Q: The target is the nitrate reductase delta subunit from Sulfolobaceae: MNLLEVIGDLLEYPREWIKRKETIMNLVSESLSPNKYLIFEFLKSVSNYKELDLEEIYVSTFDNSDYTTLYMTYYITGEEKSRAKTPKRGFLLAWLKSRTKVNSNELPDYLPLLLKYLSNTEDEEVKKLIQEPMKILSDRLKEKNSVFYPLVLAAYLELYGGEDRR

The starting nanobody, numbered sequentially like the target, is: QVQLQESGGGLVQAGGSLRLSCTTSGFTSNFVFVSWFRQAPGEEREFVGRIGTFSGNARYADSVKGRFTISRDNAKNTFYLQMNSLKTEDTAVYYCAARRRHESSDYWGQGTQVTVSS

Predicted complex (target, then binder):
């Protein structure tokens, strides 16, 4: 089925998906994409985790540090550690909002939101915008031996795996 | 606008019990954890325990496991630390802290003194 949507769900705060873990596993098993095995790697790594454990690891990975943030525009501005609103980031957020037209309480550069958008929409400009941010996030998660690394890698390969020759 | 206030501290004999309260205002659905920490004079702040605000599941430092329990009231604006079988080494200022999603730091109360006498 659509692995980008599943990866988007699994990168959400754990409360949003943990009760559906069995359903998600079944959906992933039906996929023909070889990238499904990266998703299984994640699910295996957290198989014995309770909800609080997953919440703690999510917060420590994505909320405690700008280094591995799920907000993609932080990687673009060259001011990756800044939490302050900048004109460049403000323009990118507005552009993403107008383009995706997603009604959400999350900022429009939130990776789970963008993956779900791209799962249903061919948008080369959004794909181009987040390609380098996703690569940076993936590399940094690998450096930290994060359980989330396989998920971001799988999303990257689903979006860009056939583009290396350009 | 988020405010946390601890109460219930005091002097208690070793082996005794005490219940601390953490009353919250400005609390929102974006809050995911409430944690208890303690700090003795001249020492670093020590994790005591944490409760997930939605699941109600809690986790504790080894030094207090089995003796301390974290809970939340029905109105969901007050969190409790029940401390049983108290030891002199539990003497510290106890703080509650809350974590909001998307932020790298906690909101802290001012602390409440717990003194365990032998």
């Amino acid at each position: 089925m659509n692995l980008l949507e599943v990866i988007g769900d699994l990168l959400e705060y754990p409360r949003e998906w943990i009760k559906r873990k069995e359903t998600i596993m079944n959906l992933v098993s039906e996929s023909l994409s070889p990238n499904k095995y990266l998703i299984f790697e994640f699910l295996k790594s957290v198989s014995n985790y309770k909800e609080l454990d997953l919440e703690e690891i999510y917060v420590s990975t994505f909320d405690n540090s700008d280094y591995t943030t799920l907000y993609m525009t932080y990687y673009i501005t060259g001011e990756e550690k800044s939490r302050a609103k900048t004109p460049k980031r403000g323009f990118l957020l507005a552009w993403l909002k107008s383009r995706t037209k997603v009604n959400s309480n999350e900022l429009p550069d939130y990776l789970p939101l963008l993956l779900k958008y791209l799962s249903n929409t061919e948008d080369e400009e959004v794909k181009k915008l987040i390609q380098e941010p996703m690569k940076i996030l993936s590399d940094r998660l690998k450096e930290k031996n994060s359980v989330f690394y396989p998920l971001v890698l799988a999303a990257y390969l689903e979006l860009y795996g056939g583009e290396d020759r350009r | 606008q988020v405010q946390l206030q601890e109460s219930g501290g005091g002097l208690v004999q070793a082996g005794g019990s005490l219940r601390l309260s953490c009353t919250t205002s400005g609390f929102t659905s974006n809050f995911v954890f409430v944690s208890w920490f303690r700090q003795a004079p001249g020492e670093e702040r020590e994790f005591v325990g944490r409760i997930g605000t939605f699941s109600g599941n809690a986790r504790y430092a080894d030094s207090v496991k089995g003796r301390f329990t974290i809970s939340r009231d029905n109105a969901k604006n007050t969190f409790y630390l029940q401390m049983n079988s108290l030891k002199t080494e539990d003497t510290a200022v106890y703080y509650c802290a809350a974590r909001r999603r998307h932020e790298s730091s906690d909101y802290w109360g001012q602390g409440t003194q717990v003194t365990v006498s032998s």

A: Every structure and binding outcome here is a prediction, with no measurement behind it.

Q: What does Arg59→Asn + Arg101→Met do to the nanobody?

A: Predicted affinity falls sharply. In the parent, Arg59 in CDR2 forms a salt bridge with target Glu56, and Arg101 in CDR3 pairs with target Asp63 and Glu106. The mutant has no reliable placement, plausibly because neutral side chains cannot replace those charge pairs.

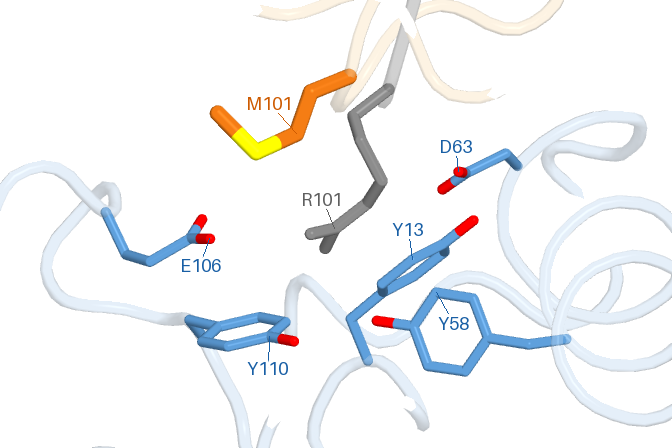
Arg101→Met, overlaid on the parent's pose near target Asp63 and Glu106, with the old side chain gray, the new orange and target residues blue. Only one of the repeated predictions is pictured each time, with dashes for its possible hydrogen bonds; the text follows the consensus of the predictions, so the two can differ.

Q: And Gly52→Leu + Phe54→Arg + Asn57→Ala, in CDR2?

A: This is a far better predicted binder and becomes the parent. The new leucine rests against target Leu52 and Glu55, where glycine offered little. Position 54 leaves target Arg15 to meet Tyr13 and form a salt bridge with Asp63, while position 57 stays peripheral. The nanobody also shifts, moving its Val32 from target Tyr13 to Val59 and Asp63. Added packing and charge pairing may both help, but no mutation is isolated.

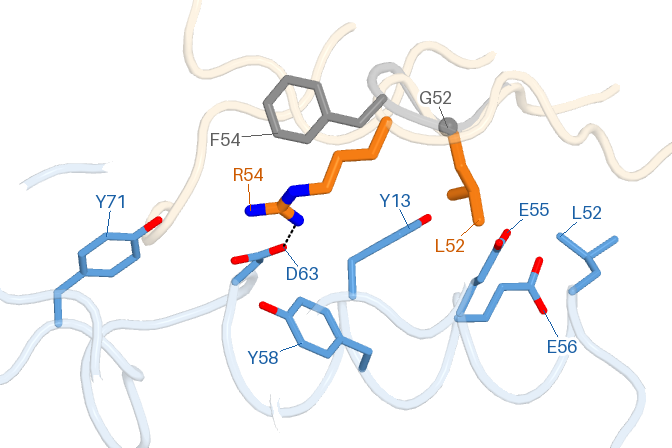
Phe54→Arg + Gly52→Leu near target Tyr13, Leu52 and Asp63, with the old binder overlaid on the new pose.

Q: What about Phe33→Tyr + Leu52→Phe in the nanobody?

A: Predicted affinity rises, and both mutations carry forward. Position 33 in CDR1 keeps its contact with target Val59. Phe52 now spans target Leu52, Glu56 and Val59, giving up Glu55, and binder Arg101 picks up a salt bridge to target Glu106. The broader ring may cover this partly nonpolar patch better, though Tyr33 could also contribute.

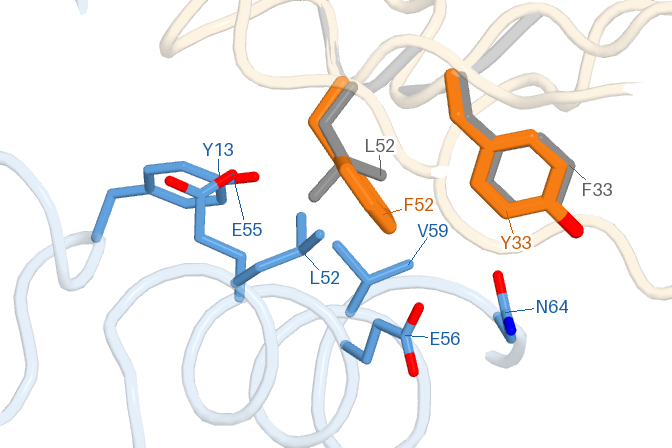
Leu52→Phe + Phe33→Tyr beside target Leu52, Glu56 and Val59.

Q: How does Ser55→Glu + Ala58→Tyr fare?

A: It is much less likely to bind, by the model, and its position is uncertain. Ser55 makes a backbone hydrogen bond with target Arg15 and also bonds to target Glu55, which could repel an incoming glutamate. Ala58 only grazes the target.

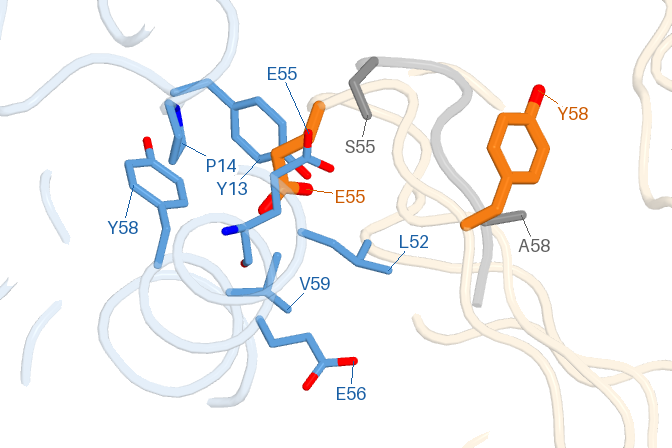
Ser55→Glu + Ala58→Tyr on the parent's pose, near target Leu52 and Glu55.

Q: And Ser55→Trp + Arg59→Lys?

A: Predicted affinity is far lower, with no dependable complex. Tryptophan may be too large for serine's place beside target Arg15 and Glu55. Lysine keeps the charge of Arg59 but may not reproduce its fit against target Leu52 and Glu56.

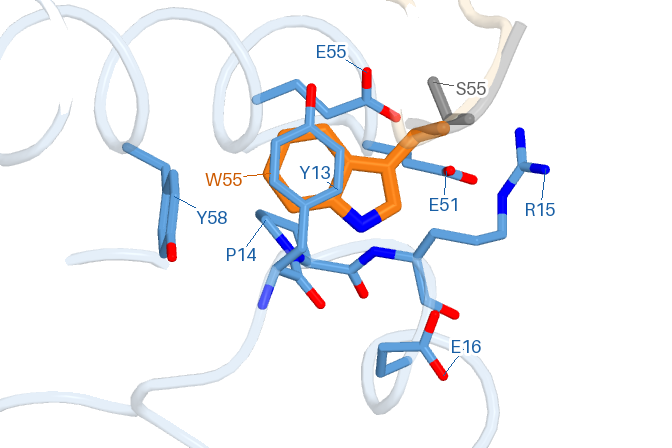
Ser55→Trp on the parent's pose, near target Arg15 and Glu55.

Q: What happens with Tyr33→Gln + Ala58→Arg + Arg101→Lys?

A: The combination is predicted to be very damaging. Gln33 loses most of the contact with target Val59, and Arg58 stays marginal. Lys101 still meets target Asp63 and hydrogen-bonds to Tyr71, but both of arginine's salt bridges disappear, suggesting that reach and shape matter alongside charge.

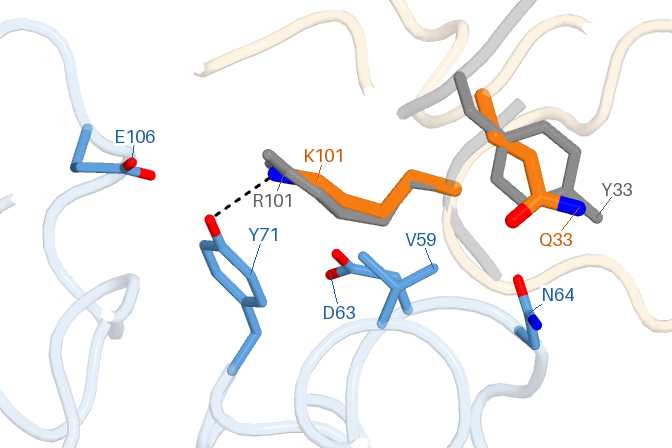
Arg101→Lys + Tyr33→Gln with target Val59, Asp63, Tyr71 and Glu106.

Q: What about Phe52→Ala + Glu103→Arg?

A: It is a much poorer predicted binder that the model cannot place reliably. Alanine removes the ring covering target Leu52, Glu56 and Val59. That seems the likelier cause, since Glu103 only brushes target Asp63 and Asn64.

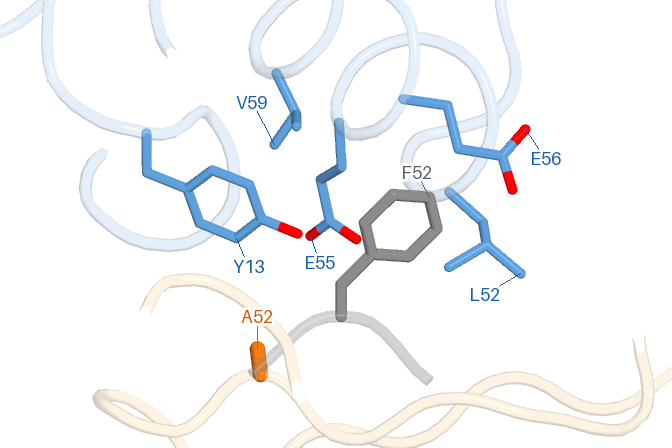
Phe52→Ala facing target Leu52, Glu56 and Val59.

Q: And Ser55→Trp + Ala58→Leu?

A: Predicted affinity drops steeply, leaving no clear binding mode. Ala58 has little contact to lose, so suspicion again falls on tryptophan disrupting serine's hydrogen bonds with target Arg15 and Glu55.

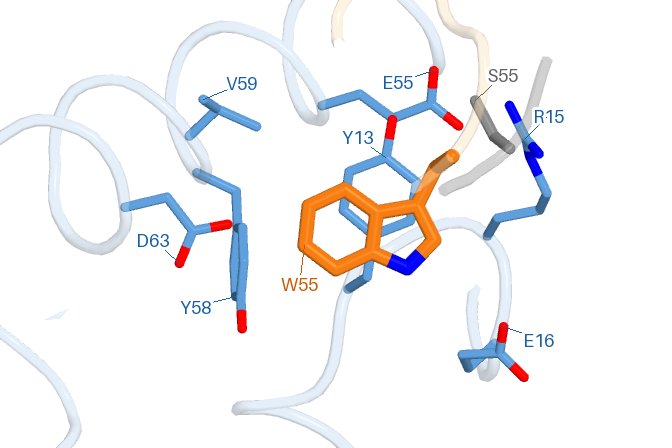
Ser55→Trp among target Tyr13, Arg15 and Glu55.

Q: How does Arg54→Glu + Arg100→His compare?

A: By the model, binding is far less likely and the geometry unresolved. In this parent, Arg54 lies against target Tyr13, while Arg100 hardly reaches target Asp63. Removing two positive charges and adding a negative one probably suits this acidic surface poorly.

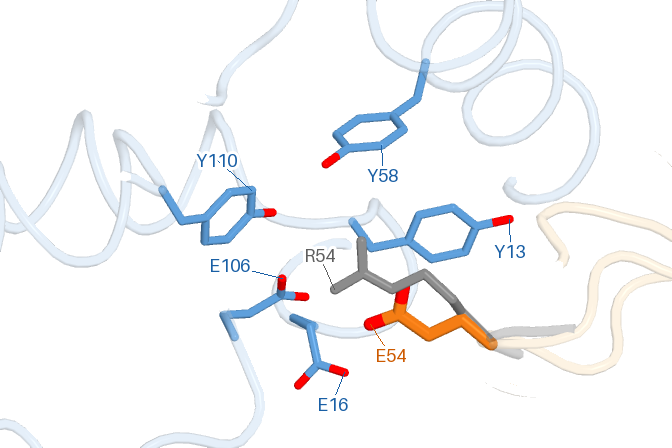
Arg54→Glu on the parent's pose, near target Tyr13, Glu16 and Glu106.

Q: What of Arg101→His + His102→Glu, in CDR3?

A: Predicted affinity falls a long way, and no convincing complex emerges. His102 normally nestles among target Ser65, Asp66, Thr69, Tyr71 and Tyr74. Glutamate there may be repelled by target Asp66, while histidine at 101 is unlikely to sustain arginine's salt bridges.

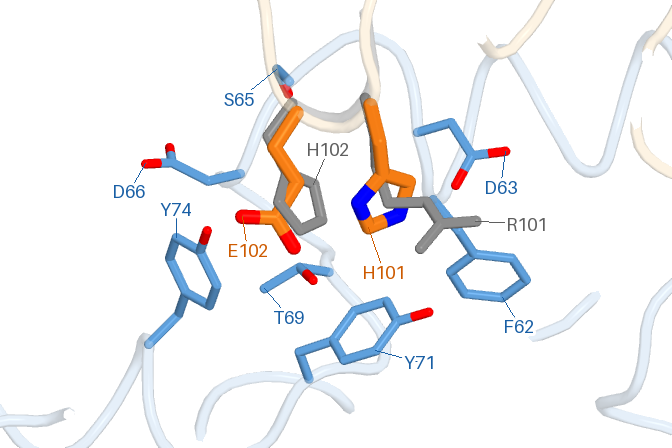
His102→Glu + Arg101→His on the parent's pose, near target Asp63, Asp66 and Tyr71.

Q: And Arg59→Phe + Arg101→Tyr?

A: This is a far poorer predicted binder, with no trustworthy placement. Aromatic rings supply bulk but cannot form the arginines' salt bridges to target Glu56, Asp63 and Glu106, which probably explains the loss.

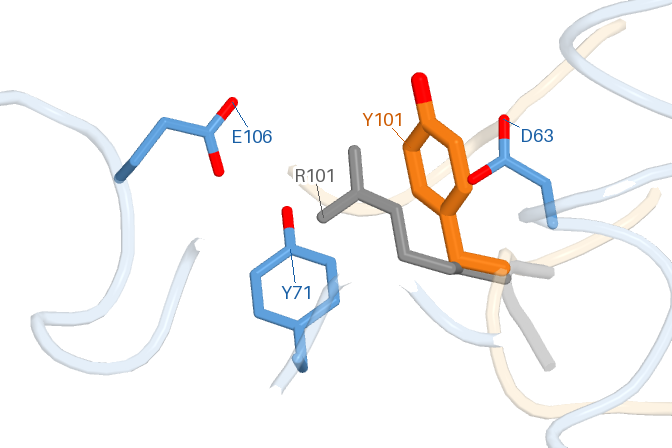
Arg101→Tyr on the parent's pose, near target Asp63, Tyr71 and Glu106.

Q: What does Asn30→Gly + Phe in place of Arg54, that is Arg54→Phe, do?

A: Predicted affinity is much lower, and the new contacts are uncertain. Asn30 has no steady target partner, though glycine could loosen CDR1. Phe54 restores the starting residue and removes a positive charge beside target Tyr13. Either could be responsible.

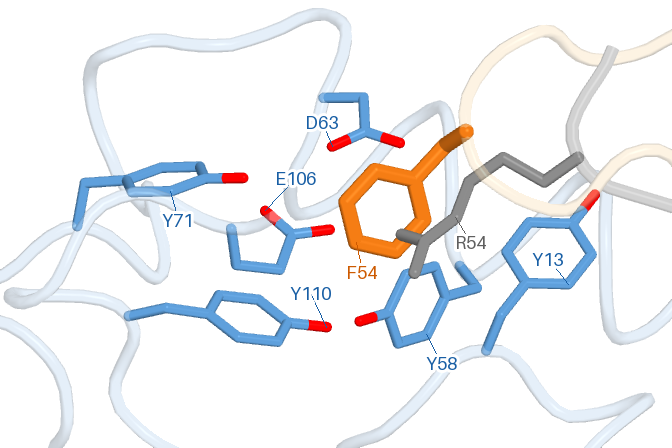
Arg54→Phe near target Tyr13, Asp63 and Glu106.

Q: How about Val32→Leu + Phe52→Pro?

A: The pair is predicted to be severely damaging, with no settled orientation. Leucine may crowd valine's spot against target Val59 and Asp63. Proline removes the ring lying on target Leu52, Glu56 and Val59, and may distort CDR2.

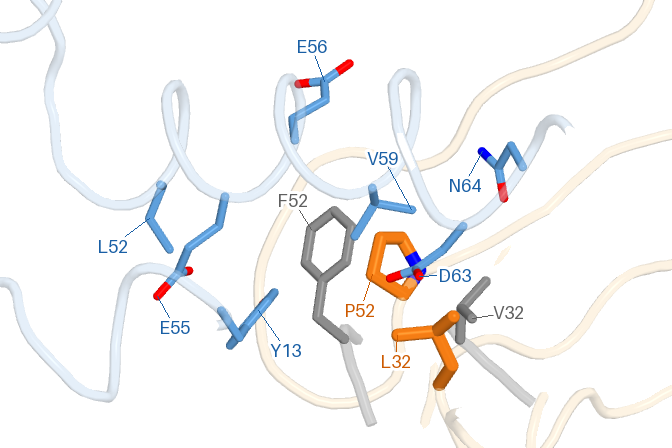
Phe52→Pro + Val32→Leu beside target Leu52, Val59 and Asp63.

Q: And Arg100→Asn + His102→Asn?

A: Predicted affinity falls. Position 100 remains peripheral. Asn102 keeps the backbone-to-backbone hydrogen bond with target Asp63, the bond to Thr69 and contact with Tyr74. It loses target Ser65, Asp66 and Tyr71 and the hydrogen bond to Tyr74, so it appears to fill histidine's site only partly.

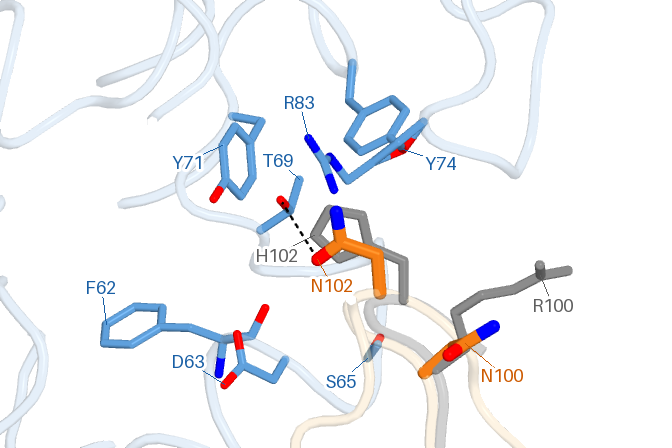
His102→Asn + Arg100→Asn with target Asp63, Thr69 and Tyr74.

Q: What happens with Arg54→Ile + Ser55→Tyr?

A: The model finds it much less likely to bind and cannot position it with confidence. Isoleucine removes the charge beside target Tyr13, and tyrosine may overfill the space where serine bonds to target Arg15 and Glu55.

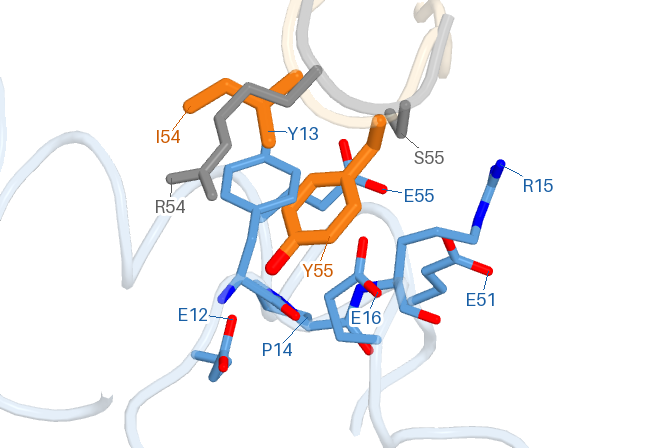
Ser55→Tyr + Arg54→Ile on the parent's pose, near target Tyr13, Arg15 and Glu55.

Q: And Tyr33→Met + Arg101→Val?

A: It is a poorer predicted binder. Met33 only skims target Val59. Val101 still touches target Asp63 but loses the salt bridges and the hydrogen bond to target Tyr71. New contacts may soften the loss: Phe52 reaches target Glu55, and Ser104 makes a backbone hydrogen bond with target Asn64.

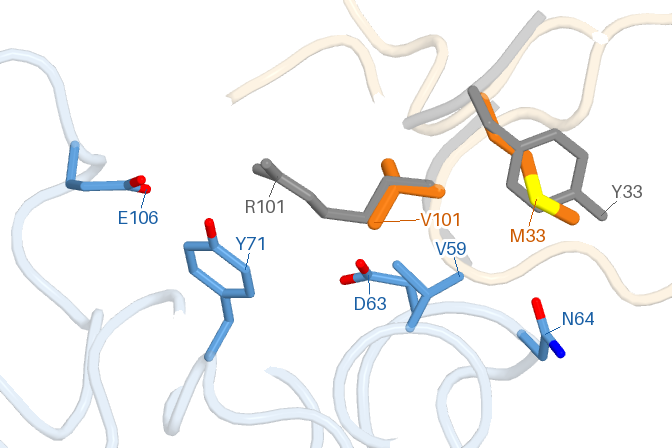
Arg101→Val + Tyr33→Met with target Val59, Asp63 and Tyr71.

Q: What about Ser55→His + His102→Gln + Ser104→His?

A: Predicted affinity is far lower, without a reliable complex. Ser104 is marginal in the parent, but Ser55 hydrogen-bonds to target Arg15 and Glu55, and His102 to target Thr69 and Tyr74. Disturbing both sites plausibly accounts for the drop.

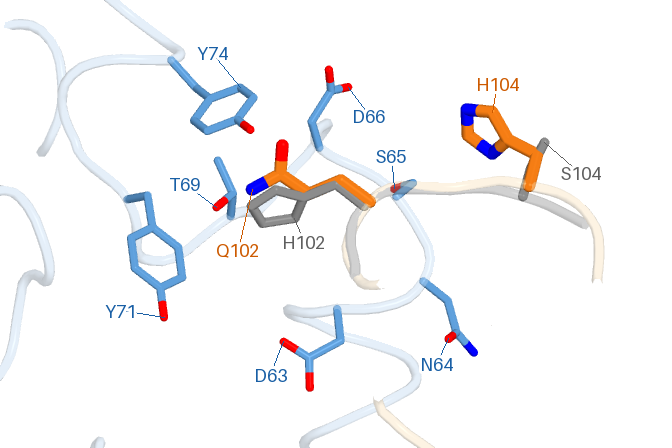
His102→Gln + Ser104→His on the parent's pose, near target Asn64, Thr69 and Tyr74.

Q: Which design comes out best overall?

A: The one carrying Phe33→Tyr + Gly52→Phe + Phe54→Arg + Asn57→Ala, a far better predicted binder than the start: QVQLQESGGGLVQAGGSLRLSCTTSGFTSNFVYVSWFRQAPGEEREFVGRIFTRSGAARYADSVKGRFTISRDNAKNTFYLQMNSLKTEDTAVYYCAARRRHESSDYWGQGTQVTVSS

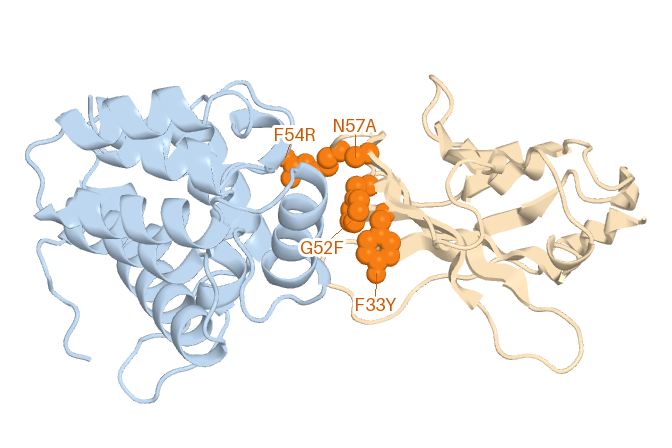
The whole final complex, with the target pale blue, the binder pale orange and side chains differing from the start as orange spheres.

Q: What does this target want from a binder?

A: The predictions favor arginines facing its acidic surface: binder Arg59 at target Glu56, Arg101 at target Asp63 and Glu106, and Arg54 beside target Tyr13. They favor Val32 and aromatic rings at binder positions 33 and 52 around target Val59, a small hydrogen-bonding serine at 55, and histidine at 102 against target Thr69, Tyr71 and Tyr74.

They disfavor replacing those arginines, even with lysine, losing the rings, enlarging position 55, or putting acidic side chains at 54, 55 or 102. Because every mutant combines mutations, each preference for a single position remains an inference.